The target was L-dopachrome isomerase from *Tetrapyrgos nigripes*.

Target sequence: MPIVDFKTNVKIPNVEEYVKDLSKLSATLLGYPEEIICVSVLHDQPMSFKGTFDPTFLLSITLTESTPDNNSKLSAAYFEHFKKTLGIDDDRGYISFLDPGKSNLGFKGKTVEQLLSAPAEKGSMADLAKED

Starting minibinder sequence: GLEALAPYGGFFNEVAKVLAKEFGSAEAFADKLRNDPAEPIEMVAHIFHVLLPKSPKTRAMIRYLFVKNFGLPEDEGERFAKLTYKRVKQLEAQ

Modelled complex:
Amino acid sequence: MPIVDFKTNVKIPNVEEYVKDLSKLSATLLGYPEEIICVSVLHDQPMSFKGTFDPTFLLSITLTESTPDNNSKLSAAYFEHFKKTLGIDDDRGYISFLDPGKSNLGFKGKTVEQLLSAPAEKGSMADLAKED
Amino acid sequence: GLEALAPYGGFFNEVAKVLAKEFGSAEAFADKLRNDPAEPIEMVAHIFHVLLPKSPKTRAMIRYLFVKNFGLPEDEGERFAKLTYKRVKQLEAQ
């Protein structure tokens, strides 16, 4: 259920393709199937860093059960990516690692905690053991 | 096969934590799966049905979870993954 929110003052000519590439990278870096990742990119935005309008970014990664060691690796990898692809220096952006907890993350009209806590029905072992 | 799923470690670790919390510990989940599997199978099938519906990867991911995160031997992991995936397919048909 990862959420990747990227904002930059850099103009990205083919932003849809950039979203696709960031989504694939995020699946690899976060260790999640791309099918459950949401990626958003706002480019060409009015942004300053250190009081100047030189290239900068803000990135928010929303992920439950994150760890400090993993966040350090993610920071290094995302900063390298944005420098390589957008020319943004590694001292001109911030990454927020957000863990809202499963009760504060919504999906399918419920919280993730609700979705993952209780099965409504149990299968029969005899039925499951049958050969097809 | 299982090595191809190692890149999904974040997902597997999160699912394993949910199951460990529900059953009391990772060891308790594994013991319950071996000795009285209906509830563990239902919970895993439910999680995959909710988070990753209709994925062609689901059976292999369940096997990875059982073997790598919960320490089952590969033959037991495959047996329980087959049963759990059958339950996933039943839930999809509802």

All structures and binding outcomes described here were computed, not measured.

## Mutant 1

The binder mutations p.Glu42His/p.Lys86Glu appeared to impair predicted binding, so the starting design remained the baseline. In helix 3, His42 kept contact with target Pro119 but lost Glu121, Lys122 and a hydrogen bond to the Gly123 backbone. In helix 5, Lys86 had bonded to the backbone of target Asp127, Leu128 and Lys130 and formed a salt bridge with Asp132. Glu86 held none of these, plausibly repelled by this acidic stretch.

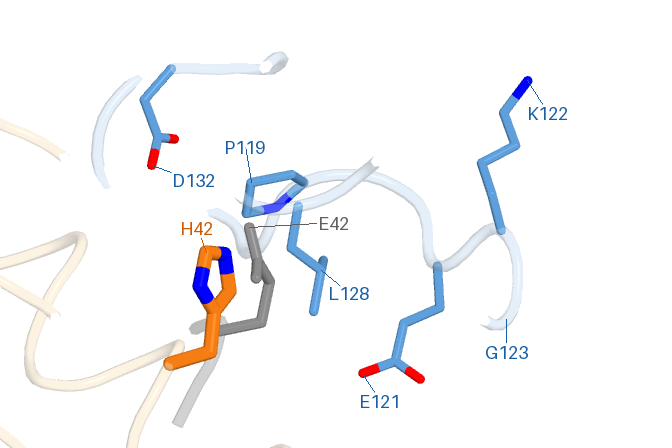
Binder p.Glu42His (old side chain gray, new orange), with target residues including Pro119, Glu121, Lys122 and Gly123 in blue. Only one of the repeated predictions is pictured each time, with dashes for its possible hydrogen bonds; the text goes by what most predictions agree on, which may be fewer bonds.

## Mutant 2

According to the model, p.Gly1Ser/p.Lys54Ala likely had no effect on binding, and the baseline was kept. Neither loop position made steady contact with the target before or after mutation.

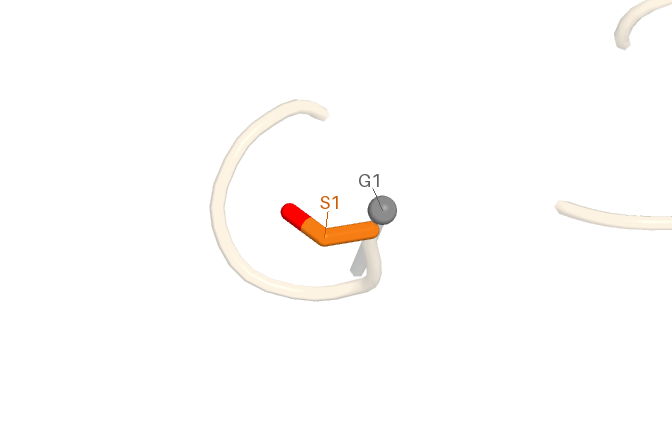
Binder p.Gly1Ser, with no target residue near enough to be drawn.

## Mutant 3

The p.Glu14Tyr/p.Leu83Trp mutant was expected to bind about as tightly as the baseline and was not adopted. In helix 1, Tyr14 traded hydrogen bonds to target Tyr32 and Thr64 and a salt bridge with Lys102 for packing alone. Trp83 extended helix 5 contact from target Leu128 to Met125 and Ala129, possibly offsetting that loss.

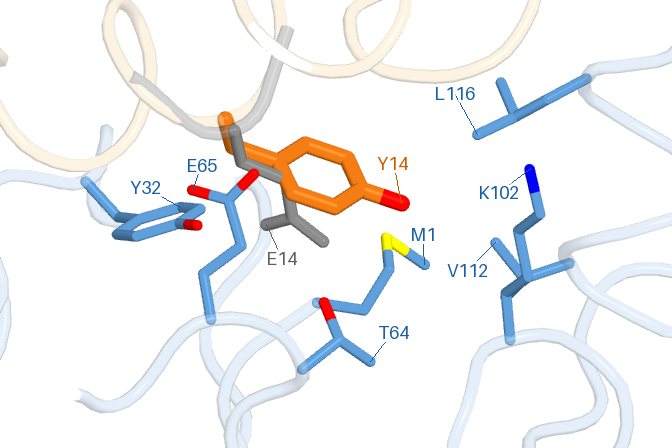
Binder p.Glu14Tyr near target Tyr32, Thr64, Glu65, Lys102 and Leu116.

## Mutant 4

In the prediction, p.Ile47Leu/p.Lys86Met appeared to impair binding severely, and the pair was discarded. Leu47 in helix 3 still lay against target Leu116, whereas Met86, whose side chain cannot donate hydrogen bonds, lost hold of the target's C-terminal stretch. Binder Pro37, Met43 and Val50 also lost contacts, and neither mutation could be blamed alone.

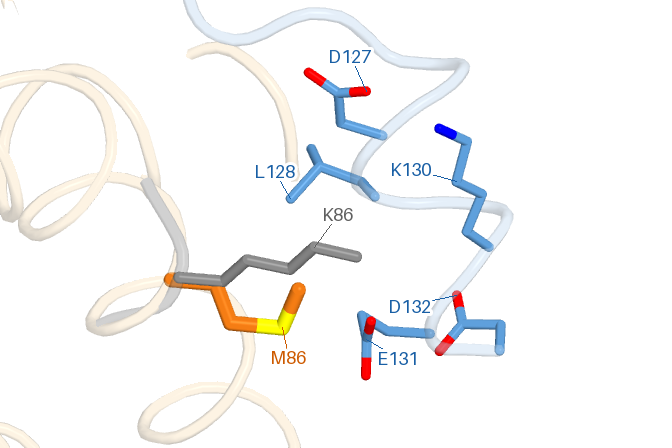
Binder p.Lys86Met near target Asp127, Leu128, Lys130 and Asp132.

## Mutant 5

The model indicated that p.Glu42Met/p.Ile47Gly likely diminished binding greatly, leaving the baseline in place. Met42 retained some packing but lacked the hydrogen bond to target Gly123, and Gly47 scarcely reached target Leu116. Glycine removed hydrophobic bulk and may also have loosened helix 3.

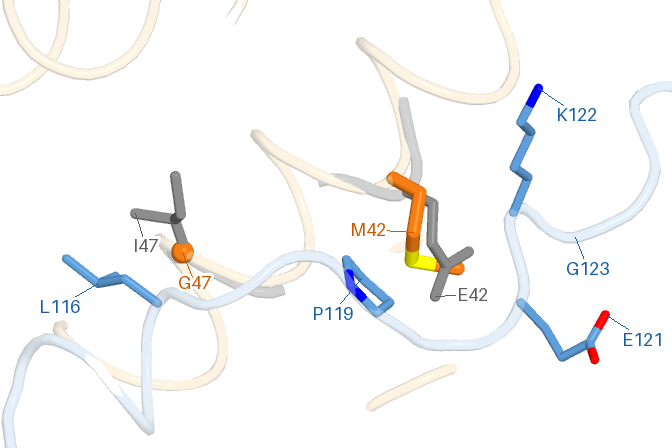
Binder p.Glu42Met/p.Ile47Gly with target Leu116, Pro119, Lys122 and Gly123.

## Mutant 6

Relative to the baseline, p.Gly10Tyr/p.Arg87Leu was expected to bind more weakly, and it was set aside. Tyr10 in helix 1 kept the backbone hydrogen bond to target Gly31, lost the bond to Tyr32, and added packing and a bond to Asn70. In helix 5, Leu87 lost the arginine's contacts with target Gly123 and Leu128. These and more distant losses may have outweighed the gains.

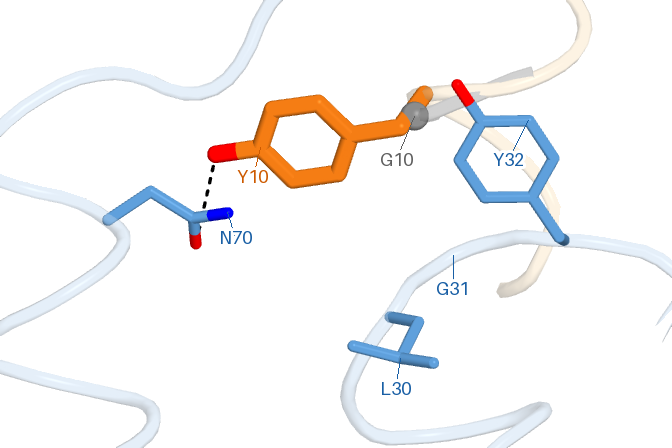
Binder p.Gly10Tyr beside target Leu30, Gly31, Tyr32 and Asn70.

## Mutant 7

The pair p.Leu51Thr/p.Met61Ala appeared to impair modelled binding sharply and was dropped. Leu51 in helix 3 had rested against target Met1 and Leu116, which the shorter, more polar threonine only grazed, probably leaving a hydrophobic patch poorly covered. Ala61 in helix 4 lost only a marginal contact with target Pro33.

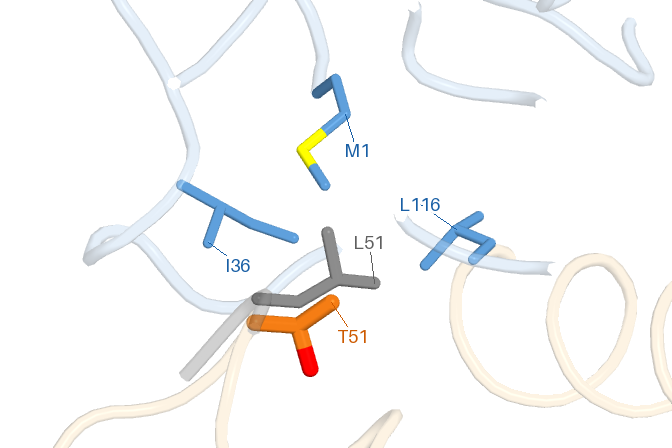
Binder p.Leu51Thr with target Met1, Ile36 and Leu116.

## Mutant 8

By the model's account, p.Glu14Gln/p.Leu51Pro likely weakened binding greatly, so the baseline stood. Neutral Gln14 preserved the hydrogen bonds to target Tyr32 and Thr64 but not the salt bridge with Lys102. Pro51 gave up the packing against target Met1 and Leu116 and, lacking a backbone amide hydrogen, may have disturbed helix 3.

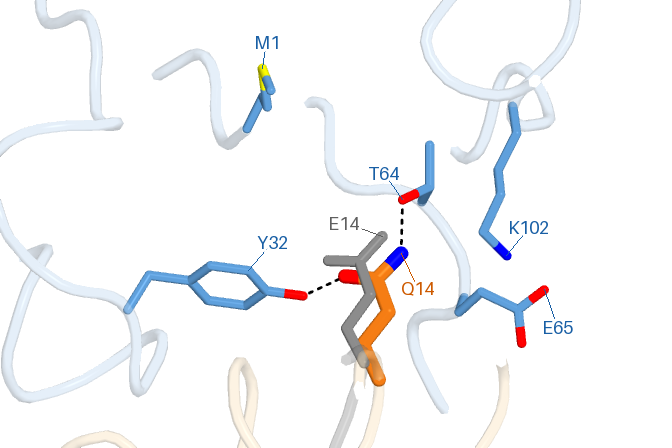
Binder p.Glu14Gln near target Tyr32, Thr64, Glu65 and Lys102.

## Mutant 9

The p.Gly10Ser/p.Ile47Leu mutant was expected to bind roughly as tightly as the baseline and was not retained. Ser10 exchanged the hydrogen bond to target Tyr32 for one to the Leu30 backbone and packed against Gly31 and Tyr32. Leu47 again met target Leu116, while binder Met43 and Val50 again lost contacts. Gains and losses may have cancelled.

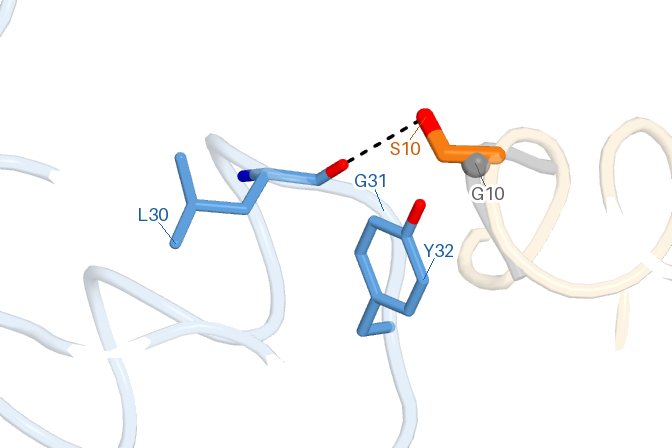
Binder p.Gly10Ser beside target Leu30, Gly31 and Tyr32.

## Mutant 10

The mutations p.Pro7Ile/p.His49Glu appeared to improve predicted binding, and both entered the baseline. The contacts did not explain this: before and after, position 7 only brushed the target around Gly31 and Tyr32, and position 49 only brushed target Lys108. Removing proline may have steadied helix 1, or a negative charge on helix 3 may have complemented that lysine.

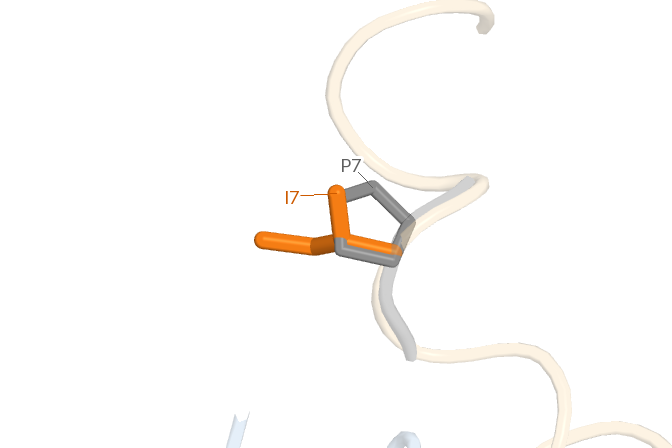
Binder p.Pro7Ile, with no target residue close enough to be shown.

## Mutant 11

According to the model, p.Ile47Asp/p.Glu49Gly likely diminished binding severely, and neither mutation was kept. Asp47 still contacted target Leu116, but placing a charge against that hydrophobic side chain was probably costly. Gly49 remained at the fringe of target Lys108, now without a charge and with less tendency to form a helix.

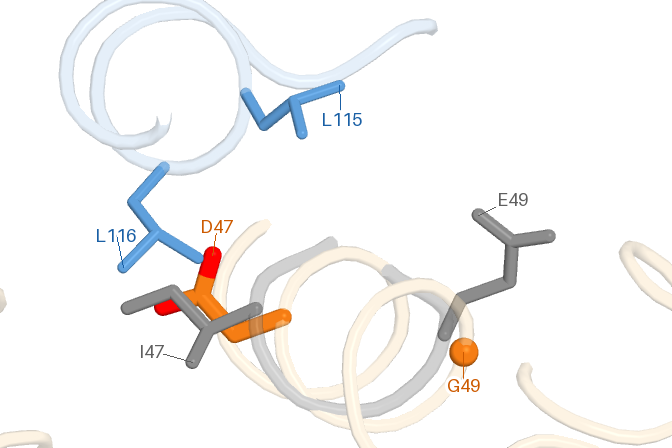
Binder p.Ile47Asp/p.Glu49Gly with target Leu115 and Leu116.

## Mutant 12

Weaker binding was expected of p.Leu51Gln/p.Lys82His than of the baseline, which was retained. Gln51 still reached target Met1 and Leu116, but its polar amide presumably suited them less well than leucine. In helix 5, His82 lost the lysine's salt bridge with target Glu131.

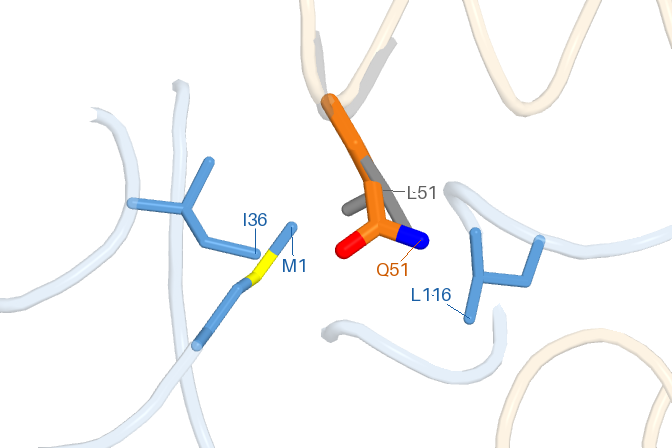
Binder p.Leu51Gln with target Met1, Ile36 and Leu116.

## Mutant 13

The pair p.Lys82Arg/p.Leu83Met appeared to leave computed binding about unchanged and was not adopted. Arg82 replaced the salt bridge to target Glu131 with packing and a hydrogen bond to the Lys130 backbone. Met83 kept target Leu128 and added Ala129. Both mutations preserved side-chain character, which may explain their tolerance.

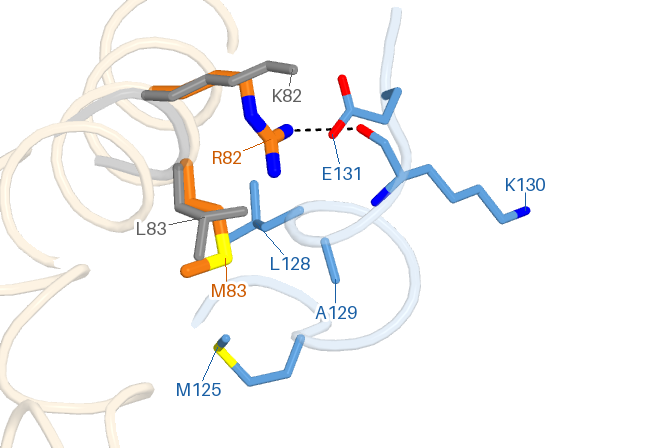
Binder p.Lys82Arg/p.Leu83Met near target Leu128, Ala129, Lys130 and Glu131.

## Mutant 14

The model suggested that p.Glu14Ile/p.His46Asn likely diminished binding, and the baseline stayed. Nonpolar Ile14 kept only packing with target Glu65, losing the polar links to Tyr32, Thr64 and Lys102. In helix 3, the smaller Asn46 still bonded to the target Leu115 backbone but no longer lay against Pro119. Either loss could have contributed.

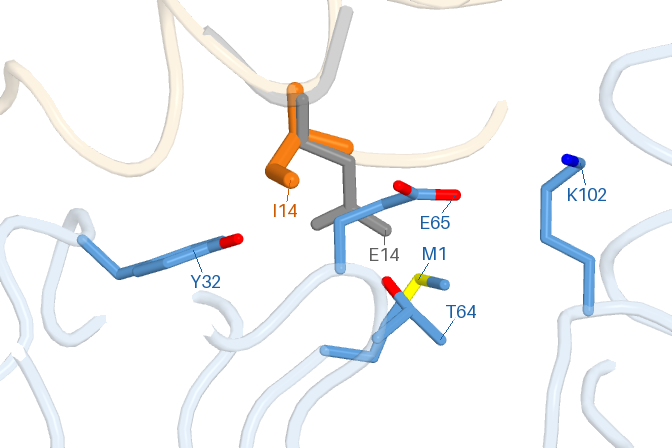
Binder p.Glu14Ile near target Tyr32, Thr64, Glu65 and Lys102.

## Mutant 15

The p.Gly10Asn/p.Thr58Ile mutant was expected to bind more tightly than the baseline and replaced it. Asn10 kept the backbone hydrogen bond to target Gly31, bonded to the Leu30 backbone instead of Tyr32, and packed against Gly31 and Tyr32. Position 58 in helix 4 had no steady target contact as either residue, although binder Met61 gained packing with target Pro33. Ser10 had made similar contacts without a net gain, so an indirect contribution from Ile58 remained possible.

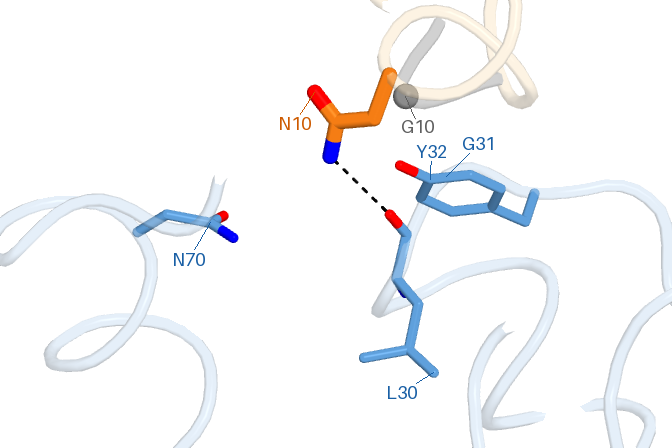
Binder p.Gly10Asn beside target Leu30, Gly31, Tyr32 and Asn70.

## Mutant 16

In the prediction, p.Leu51Met/p.Arg87His appeared to impair binding, and the pair was discarded. Met51 preserved contact with target Met1 and Leu116, while the shorter His87 kept target Leu128 but lost Gly123. Binder Pro37 and Ile41 also lost their packing against target Met125, suggesting a poorer fit to the target's C-terminal stretch.

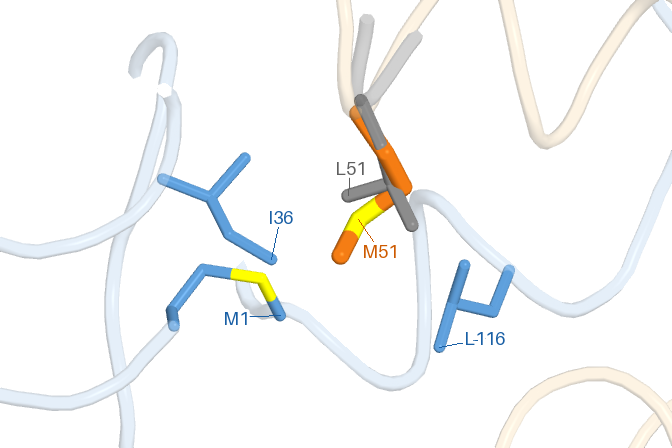
Binder p.Leu51Met with target Met1, Ile36 and Leu116.

## Mutant 17

By the model's account, p.Met43Tyr/p.Lys86Ala likely had no net effect on binding, so the baseline was kept. In helix 3, Met43 had touched target Ser117 and Ala118; Tyr43 spanned target Leu116 to Pro119 and hydrogen-bonded to the backbone of Leu116 and Ala118. Ala86 lost the lysine's hydrogen bonds and packing. The tyrosine may have compensated, or Lys86 may have mattered less in this setting.

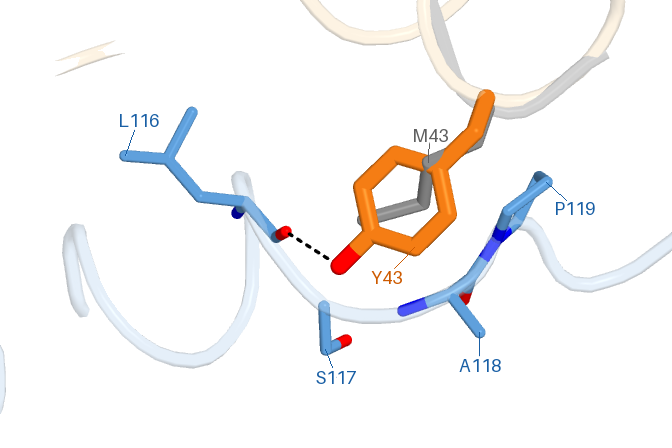
Binder p.Met43Tyr with target Leu116, Ser117, Ala118 and Pro119.

## Final design and target preferences

The best design was mutant 15, carrying p.Pro7Ile/p.Gly10Asn/p.His49Glu/p.Thr58Ile. It was predicted to bind far better than the starting design, with a confidently modelled interface.

Final sequence: GLEALAIYGNFFNEVAKVLAKEFGSAEAFADKLRNDPAEPIEMVAHIFEVLLPKSPKIRAMIRYLFVKNFGLPEDEGERFAKLTYKRVKQLEAQ

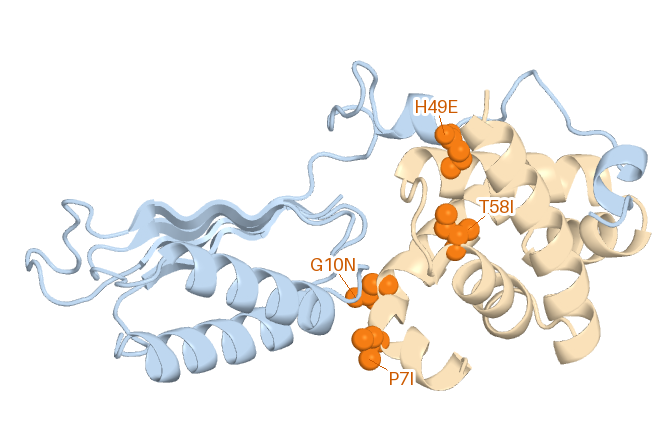
The final complex, with the target pale blue, the binder pale orange and side chains that differ from the start as orange spheres.

The predictions favored an interface carried by binder helices 1, 3 and 5, although paired mutations left each individual preference an inference. In helix 1, aromatic Tyr8 and Phe11 and polar Asn10 covered the target around Gly31 to Pro33. Glu14 supplied a carboxylate for target Tyr32, Thr64 and Lys102, and Lys17 paired with target Glu65.

In helix 3, the favored designs set aliphatic Ile47, Val50 and Leu51 against the patch formed by target Met1, Leu115 and Leu116. Binder Glu42 and His46 hydrogen-bonded to the target backbone, while Pro37, Ala38 and Ile41 met target Met125. Helix 5 offered the target's C-terminal stretch a hydrophobic residue at position 83 and long, basic side chains at 86 and 87. Binder Ile7, Glu49 and Ile58 accompanied the gains despite little or no target contact.

The predictions argued against glycine or aspartate at binder position 47, and against every replacement tried for Glu42, Leu51 or Arg87. Removing Glu14 or Lys86 was also disfavored, except where an accompanying aromatic substitution added contacts elsewhere.